Substitutions at the interface of a nanobody with thioredoxin

The surface that the nanobody covers on thioredoxin from Parachlamydia acanthamoebae is made of loops and adjoining stretches of helix. It presents two tryptophans and several aliphatic side chains, interspersed with polar and acidic residues.

Target sequence: MDKSWLFALLLLLSVNDLKAESPYQSNNFLVEEITEENFYSKTQERPTLIDFYAPWCGSCIIFEPTFVKIAQEMRERVIFYKVNIDTSWNLLEQYEIVSIPTLIFFKDGREINRHEGELPENSLKAFIYSNL

Starting nanobody sequence: QVQLQESGGGLVQPGGSLRLSCTASESTFDINFRGWYRQISGKERELVARININIPLTDYSDSVKGRFTITRDNTKNTVYLQMNSLKRGDTAVYYCNALQFVGNRLSRIWGQGTQVTVSS

Predicted complex (target, then binder):
């Protein structure tokens, strides 16, 4: 058995393992922010979960990592967006947002269900699955 | 709960100018969104102008674009509405509006209103 082939295989495995800390693994996944201009078109085609938030909202900031994580895990089943209520004032009023964060689940451009407040990861998954 | 006090309303001739002020009763980091609405007699309250106090974002109704300017002075907890080229159709009660958090809930706060009358 050729020893040079074994060394080449080990080096390939070692190089691949050492490259595991790429920037894409360090929070590079992003949830798209949508606006009043594209809201209707973005909510028509697939089941959609929207986080209504504001950047100054403490509980919104704490919740965002959970929302982004689940958005990445479930992206083949549900599209995830966020809406900044500071810049989408008509959406704030149309959907009667009275607390943030508020999660609204859409099918075919229609509100199916909502949740007011942040959710732990398992509860967020349960909320999504119950509306699929 | 924060209170809003409007001032600067009054009687003015067509083509004239007025400056409205809206002062919040206290400085709080929870008040993020301020605007001016008006109620023309016999109509529902309508948006005039909005300003975000944290980012450079304003919004105007089509009826006032180019004539009205909303500005802020965060050091005075005050938002201003400069109204130029006033028309008789601008006669209304003008209300200041803000959003304030109480915990996770949004509370919409209104001033008591200031009358603007455009008449010759």
């Amino acid at each position: 058995m050729d020893k040079s082939w074994l060394f080449a295989l080990l080096l390939l495995l070692s190089v691949n393992d050492l490259k595991a800390e790429s920037p894409y693994q360090s929070n590079n996944f992003l949830v798209e922010e949508i606006t009043e201009e594209n809201f209707y078109s973005k909510t028509q085609e697939r089941p959609t979960l929207i986080d209504f938030y504001a950047p100054w909202c403490g509980s919104c900031i704490i919740f965002e990592p959970t929302f982004v994580k689940i958005a990445q895990e479930m992206r083949e089943r549900v599209i995830f967006y966020k809406v900044n209520i500071d810049t989408s004032w008509n959406l704030l009023e149309q959907y009667e947002i009275v607390s943030i964060p508020t999660l609204i689940f859409f099918k075919d451009g229609r509100e199916i269900n909502r949740h007011e407040g942040e959710l732990p990861e398992n509860s967020l998954k349960a909320f999504i699955y119950s509306n699929l | 709960q924060v209170q809003l006090q409007e001032s600067g309303g009054g009687l003015v001739q067509p083509g004239g100018s007025l400056r409205l002020s809206c002062t919040a009763s206290e400085s709080t980091f929870d008040i993020n969104f301020r605007g001016w609405y008006r109620q023309i007699s016999g109509k529902e309250r309508e948006l005039v102008a909005r300003i975000n106090i944290n980012i450079p974002l304003t919004d105007y109704s089509d009826s006032v674009k180019g004539r009205f300017t909303i500005t802020r002075d965060n050091t005075k907890n005050t938002v201003y509405l400069q109204m130029n080229s006033l028309k008789r159709g601008d006669t209304a009660v003008y209300y200041c509006n803000a959003l304030q958090f109480v915990g996770n809930r949004l509370s919409r706060i209104w001033g008591q209103g200031t009358q603007v009358t455009v008449s010759s």

All structures and outcomes described here are computed from models of the interface, and none is measured. Residues are numbered sequentially along each chain, without an antibody numbering scheme. Each step alters the template, the best design up to that point.

In the starting nanobody, Phe33 of CDR1 and Arg50, Leu57 and Asp59 of CDR2 gather around target Trp89, while Asn32 of CDR1 and Phe101 of CDR3 lie against target Trp56. Framework Tyr37 and CDR3 Arg108 engage target Glu93. Also in CDR3, Asn104 and Leu106 form backbone hydrogen bonds with target Ile100 and Val98, respectively.

Step 1 changes Phe33 to Tyr in CDR1 and Asn52 to Ser in CDR2, and predicted affinity rises. Tyr33 keeps the aromatic contact with target Trp89 and adds a hydrogen bond to target Glu93, as its new hydroxyl allows. Asn52 only grazes target Asp86 and Trp89, whereas the smaller serine settles against the tryptophan. Either substitution could account for the gain, and both enter the template.

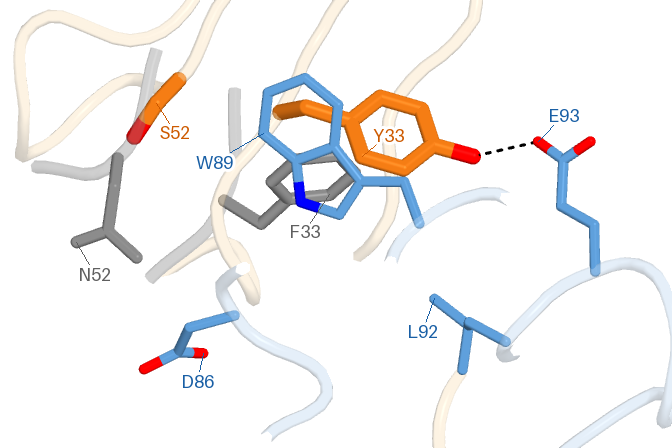
Phe33 to Tyr and Asn52 to Ser, with old side chains in gray, new ones in orange, and target Asp86, Trp89, Leu92 and Glu93 in blue. In every panel, a dashed line is a polar contact in that particular model; only those that persist from model to model count as bonds in the text.

Step 2 combines Ile31 to Val in CDR1 with Arg50 to Asp and Ser52 to Lys in CDR2, and the variant is predicted to bind far worse. It cannot be placed reliably on the target, so its contacts are unknown. In the template, Arg50 lies against target Trp89, hydrogen bonds to Asn90 and forms a salt bridge with Glu93. A short, negative aspartate probably suits this site poorly, although the other substitutions may contribute. The template is unchanged.

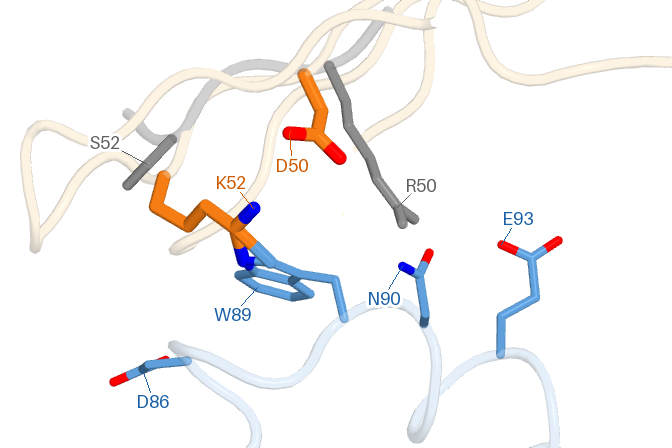
Arg50 to Asp and Ser52 to Lys, with target Asp86, Trp89, Asn90 and Glu93.

In step 3, Ile55 to Leu in CDR2, with Phe101 to Val and Leu106 to Phe in CDR3, is expected to enhance affinity. Phe106 retains the backbone bond to target Val98 and extends its packing from Leu92 and Val98 to Ile85, Ile97 and Ile100. Val101 keeps target Trp56 but gives up Ile85 and Ile100, and residue 55 stays at the margin, near target Asp86. The ring at 106 thus appears to take over a hydrophobic patch that the ring at 101 vacates. All three substitutions are carried forward.

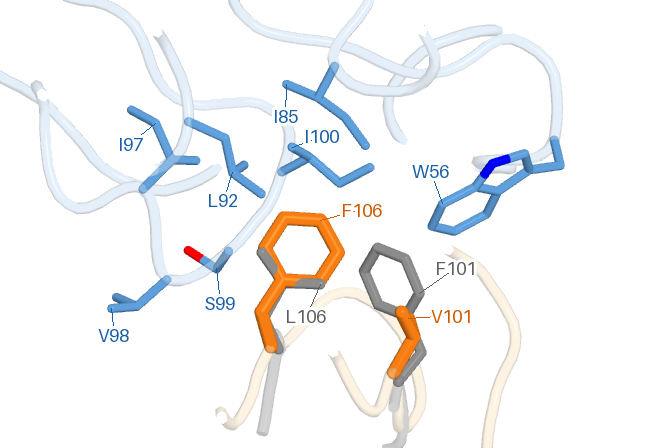
Leu106 to Phe and Phe101 to Val, with target Trp56, Ile85, Leu92 and Ile97 through Ile100.

Step 4 introduces Ser52 to Trp in CDR2 and Asn104 to Thr and Phe106 to Tyr in CDR3, and predicted affinity falls sharply. The model gives no dependable binding arrangement, but the template suggests several possible causes. Tryptophan may crowd target Trp89, threonine may disturb the hydrogen bonds to target Ser59 and Ile100, and tyrosine would bring a hydroxyl into an aliphatic patch. None is kept.

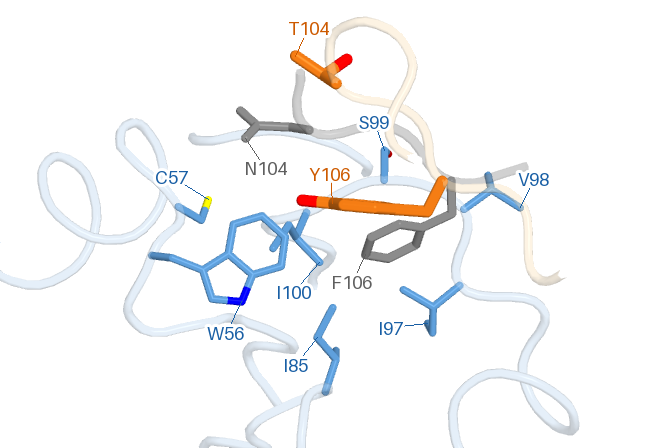
Phe106 to Tyr and Asn104 to Thr, with target Trp56, Cys57, Ile85 and Ile97 through Ile100.

Step 5, Arg108 to Lys in CDR3, is predicted to be advantageous. Both side chains rest against target Glu93 and form a salt bridge with it, and nearby binder Phe106 gains a contact with target Ser99. The smaller charged group of lysine may let the loop sit more closely, though the contacts at 108 itself show no difference. Lys108 joins the template.

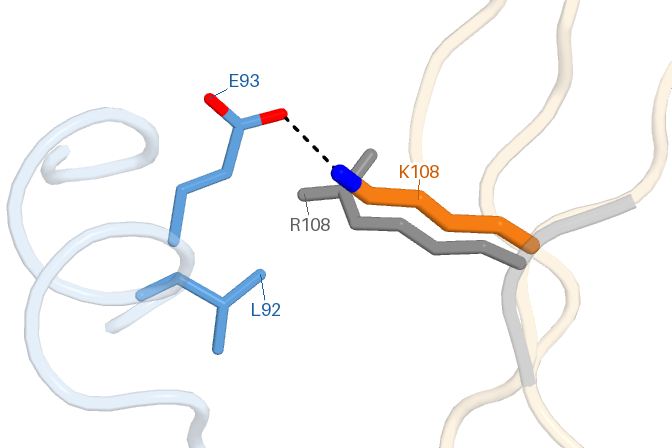
Arg108 to Lys, with target Leu92 and Glu93.

With Gly103 to Asn in CDR3, the design of step 6 is superior by the score. Glycine only brushes target Trp56, and asparagine has no lasting contact with the target. Elsewhere, binder Asn104 gains target Cys57, while binder Leu99 and Phe106 lose their packing against target Leu92 and Trp56, respectively. These shifts do not clearly explain the gain, although replacing a flexible glycine may restrain the loop. Asn103 is retained.

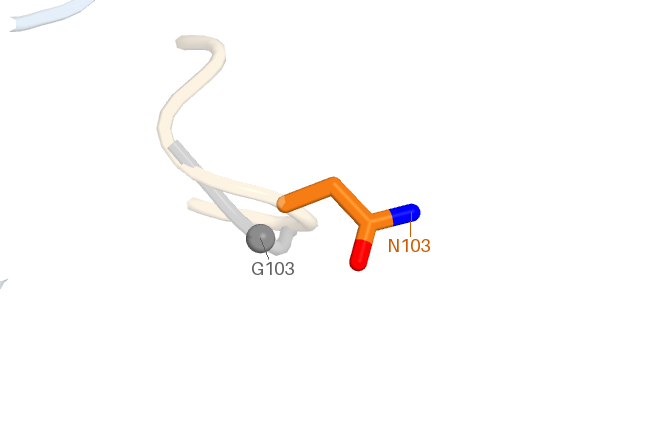
Gly103 to Asn, with no target residue near enough to be drawn.

Step 7 makes Arg50 to Asp in CDR2, along with Leu99 to Met and Arg105 to Lys in CDR3, and is predicted to be severely damaging. The variant's position on the target is uncertain. In the template, Leu99 is barely within reach of target Leu92, and Arg105 contacts target Ser99 and pairs with Glu116. The two CDR3 substitutions preserve side-chain character, whereas Asp50 reverses a charge facing target Glu93. That makes it the likeliest cause, as in step 2, though neither step isolates it. The template stands.

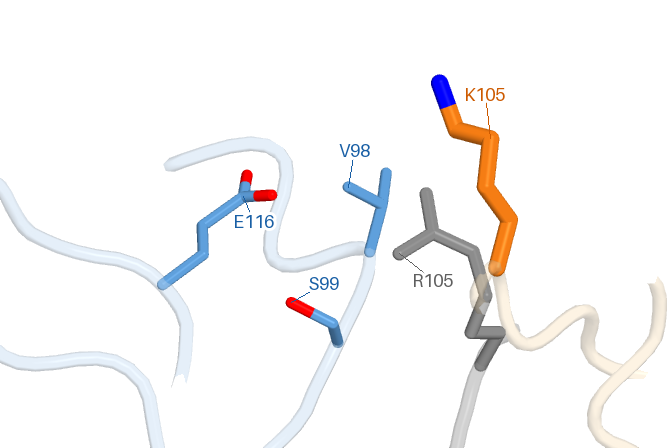
Arg105 to Lys, with target Val98, Ser99 and Glu116.

Step 8 alters CDR1 by Ile31 to Phe, Asn32 to Ile and Arg34 to Met, and the result is predicted to bind better. Asn32 at this stage hydrogen bonds to target Asp86 and Trp89, and isoleucine exchanges those bonds for nonpolar contact with both Trp56 and Trp89. Residues 31 and 34 make no persistent target contact before or after. Bridging the two tryptophans is a plausible source of the gain, but indirect effects of the other substitutions cannot be excluded. All three pass into the template.

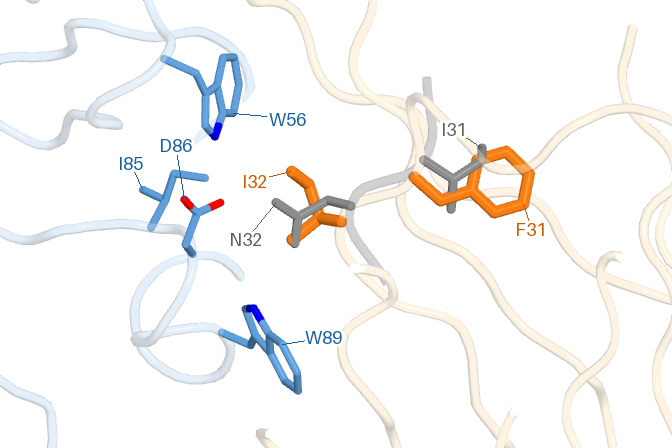
Asn32 to Ile and Ile31 to Phe, with target Trp56, Ile85, Asp86 and Trp89.

In step 9, Arg105 to Tyr in CDR3 leaves predicted affinity about the same. Arg105 now only skims target Val98 and Ser99, and tyrosine lies against Ser99 without evident benefit. This side chain seems to contribute little in the current template, which keeps its arginine.

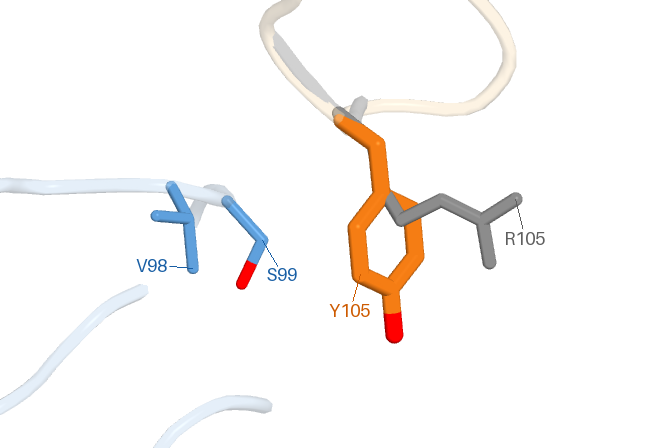
Arg105 to Tyr, with target Val98 and Ser99.

Step 10 joins Tyr33 to Asn in CDR1 with Val101 to Tyr and Lys108 to Arg in CDR3, a set predicted to be tolerated with little net change. Asn33 still meets target Trp89, and Arg108 keeps the salt bridge to Glu93. Tyr101 reaches beyond target Trp56 to Ser99 and Ile100 and hydrogen bonds to the Ile100 backbone. Binder Asn104, however, loses its bonds to target Ser59 and Ile100. Positions 101 and 104 may compete for the same site, so that gains and losses cancel. The set is not adopted.

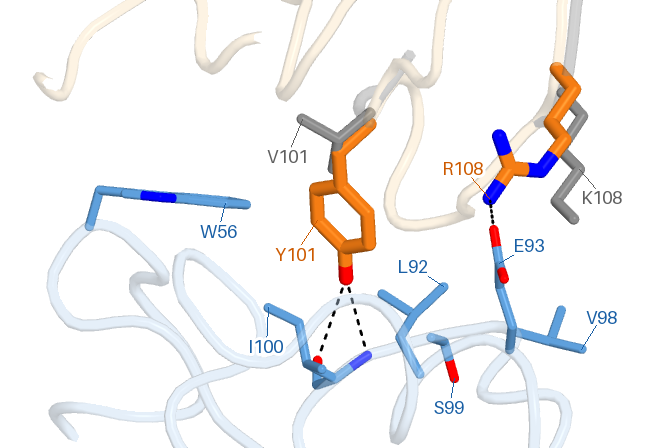
Val101 to Tyr and Lys108 to Arg, with target Trp56, Leu92, Glu93 and Val98 through Ile100.

Phe106 to Met in CDR3, the substitution of step 11, is roughly equivalent by the score. Methionine keeps the backbone bond to target Val98 and the packing against Ile85, Leu92, Ile97 and Val98, but loses Ser99 and Ile100. The patch appears to accept a large hydrophobic side chain whether or not it is aromatic. Phe106 remains in the template.

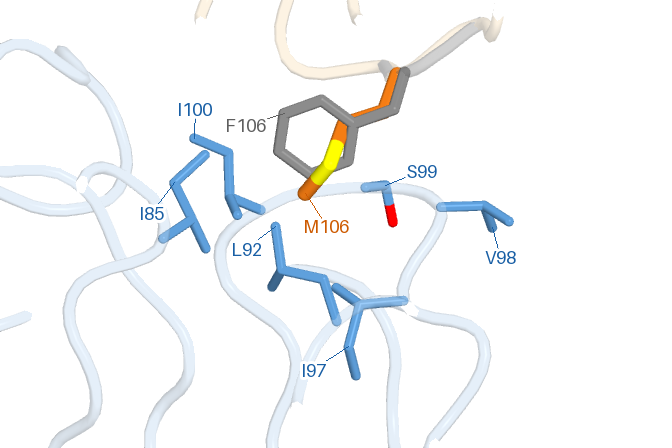
Phe106 to Met, with target Ile85, Leu92 and Ile97 through Ile100.

Step 12, Leu99 to Gly in CDR3, is expected to reduce affinity. Leu99 rests against target Leu92 in this template, and glycine has no side chain to replace it. Binder Ile32 also loses both target tryptophans, and Phe106 loses target Ile85. The leucine therefore seems to support the surrounding hydrophobic contacts as well as making its own, and it is kept.

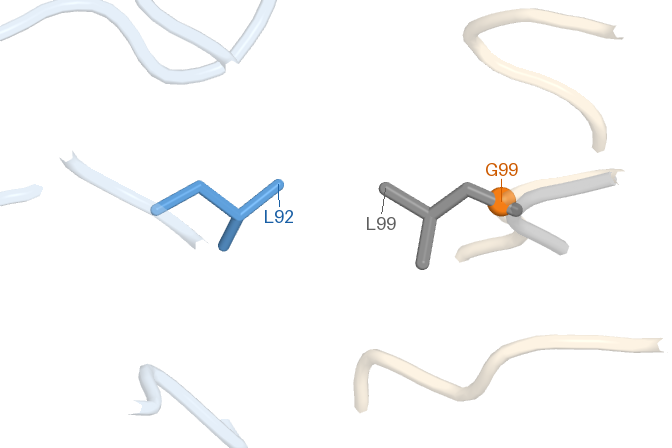
Leu99 to Gly, with target Leu92.

Step 13 places Thr28 to Ile and Tyr33 to Arg in CDR1, and the variant is inferior by the score. Residue 28 has no stable target contact in either form. Arg33 stays against target Trp89 and gains a salt bridge to Glu93, but binder Lys108 loses its own bridge to that glutamate. Binder Ile32 and Phe106 also lose target Trp89 and Ser99, respectively. The added positive charge may simply displace an existing partner while loosening the packing. Neither substitution is retained.

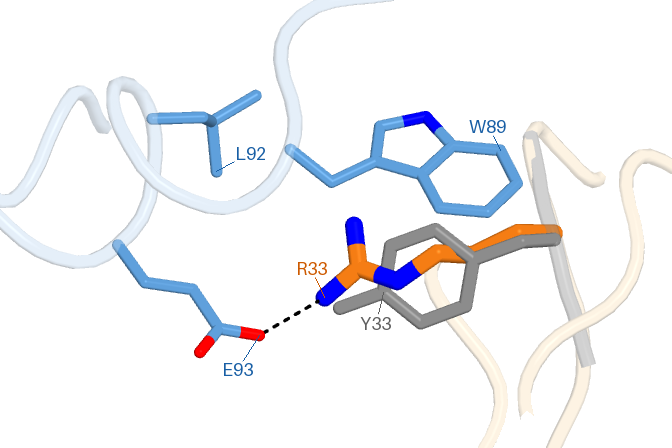
Tyr33 to Arg, with target Trp89, Leu92 and Glu93.

After Ile32 to Phe in CDR1 and Asp59 to Pro in CDR2, in step 14, predicted affinity falls steeply. Phe32 touches target Ile85 and Asp86 in addition to both tryptophans, and Pro59 still meets target Trp89, so the contacts do not explain the loss. Proline removes a backbone hydrogen-bond donor and may strain the nanobody, or the larger ring may fit poorly. The template is unchanged.

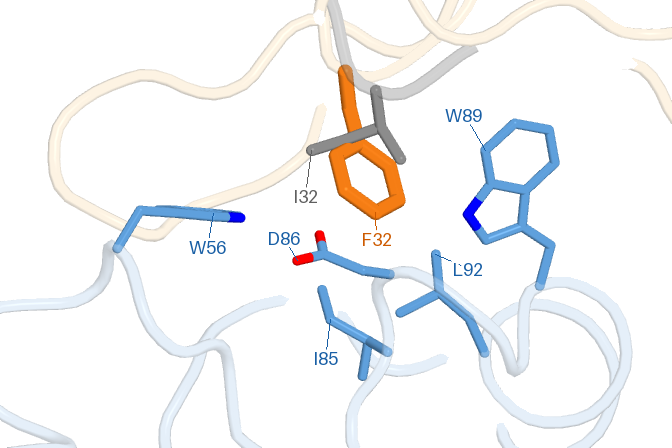
Ile32 to Phe, with target Trp56, Ile85, Asp86, Trp89 and Leu92.

Step 15 changes Arg50 to His, Ser52 to Lys and Leu57 to Ile, all in CDR2, and the design is predicted to bind much worse. His50 keeps target Trp89 but loses the polar bonds to Asn90 and Glu93, and Ile57 loses target Thr87. Binder Tyr37 also gives up its bond to Glu93, and Ile32 its contact with Trp89. Lys52 gains a salt bridge to target Asp86 and a hydrogen bond to its backbone, which apparently cannot offset these losses. The variant is set aside.

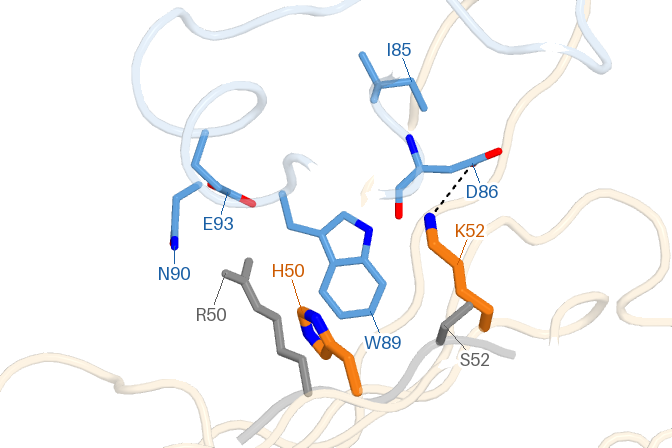
Arg50 to His and Ser52 to Lys, with target Ile85, Asp86, Trp89, Asn90 and Glu93.

In step 16, Ile32 to Pro in CDR1, Leu55 to Ile in CDR2 and Arg105 to Phe in CDR3 are expected to reduce affinity greatly. Pro32 contacts target Ile85 in place of the two tryptophans, and Ile55 draws back from target Asp86. Phe105 meets target Ser99, while binder Asn104 and Phe106 lose packing against Ile100 and Ser99, respectively. Since an aromatic residue at 105 is tolerated in step 9 and earlier templates carry Ile55, the proline is the most probable cause. None of the three is carried forward.

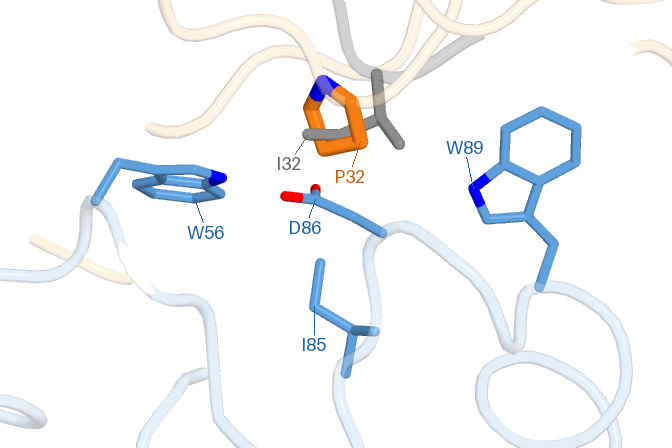
Ile32 to Pro, with target Trp56, Ile85, Asp86 and Trp89.

Step 17 combines Arg50 to Pro and Leu57 to Ala in CDR2 with Val101 to Ser in CDR3, and is far inferior by the score. Pro50 stays against target Trp89 but makes no bond to Asn90 or Glu93. Ala57 loses target Thr87 and scarcely reaches Trp89, while Ser101 still meets Trp56. Binder Ile32 and Ser52 also lose Trp89, and binder Asp59 comes close to the like charge of target Glu36. Erosion of the cluster around Trp89 probably accounts for much of the loss, and the template stands.

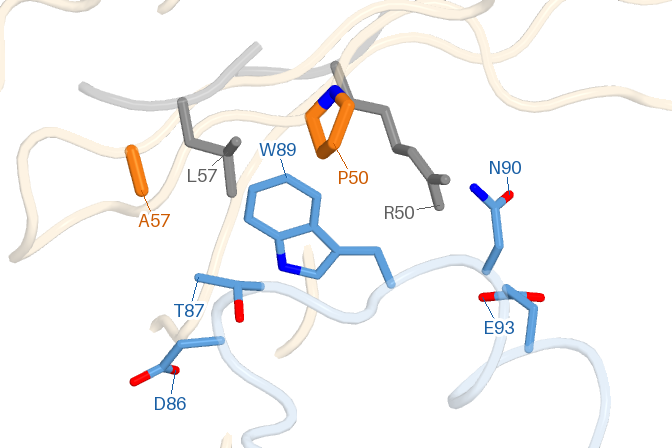
Arg50 to Pro and Leu57 to Ala, with target Asp86, Thr87, Trp89, Asn90 and Glu93.

The best design overall is the template established in step 8. It carries Ile31 to Phe, Asn32 to Ile, Phe33 to Tyr, Arg34 to Met, Asn52 to Ser, Ile55 to Leu, Phe101 to Val, Gly103 to Asn, Leu106 to Phe and Arg108 to Lys. It is predicted to bind far better than the starting nanobody, and its interface is modelled with confidence.

Final nanobody sequence: QVQLQESGGGLVQPGGSLRLSCTASESTFDFIYMGWYRQISGKERELVARISINLPLTDYSDSVKGRFTITRDNTKNTVYLQMNSLKRGDTAVYYCNALQVVNNRFSKIWGQGTQVTVSS

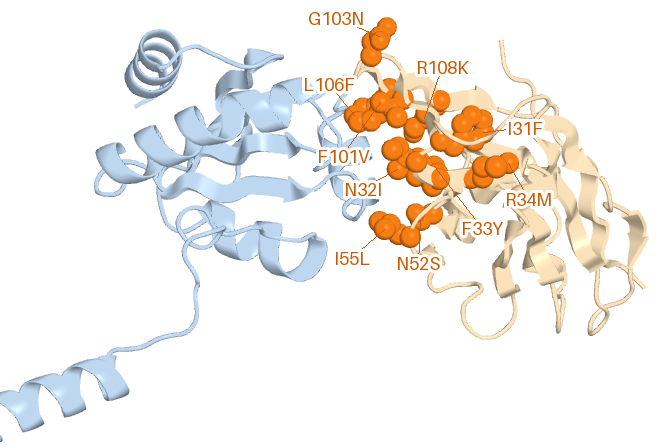
The final complex, with the target in pale blue, the nanobody in pale orange and the side chains that differ from the start as orange spheres.

Against this target, the predictions favor a binder that covers two hydrophobic sites. At the first, binder Ile32, Tyr33, Arg50, Ser52, Leu57 and Asp59 surround target Trp89, with a small residue at 52 and an aliphatic one at 32 that also reaches target Trp56. At the second, target Ile85, Leu92, Ile97 and Val98 receive a large nonpolar side chain from binder position 106, either Phe or Met, with support from Leu99. The favored polar contacts are those of binder Arg50, Tyr37 and Lys108 with target Glu93, and the backbone bonds from binder residues 104 and 106 to target Ile100 and Val98. Position 105 accepts either Arg or Tyr.

The predictions disfavor removing the side chain of binder Leu99. They also disfavor every variant that replaces Arg50, puts Lys or Trp at 52, puts Arg at 33 or introduces proline at 32, 50 or 59, although these substitutions occur only in combination with others. Added contacts bring no predicted gain in the variants where they come at the cost of the existing bonds to target Glu93 or the Ile100 backbone.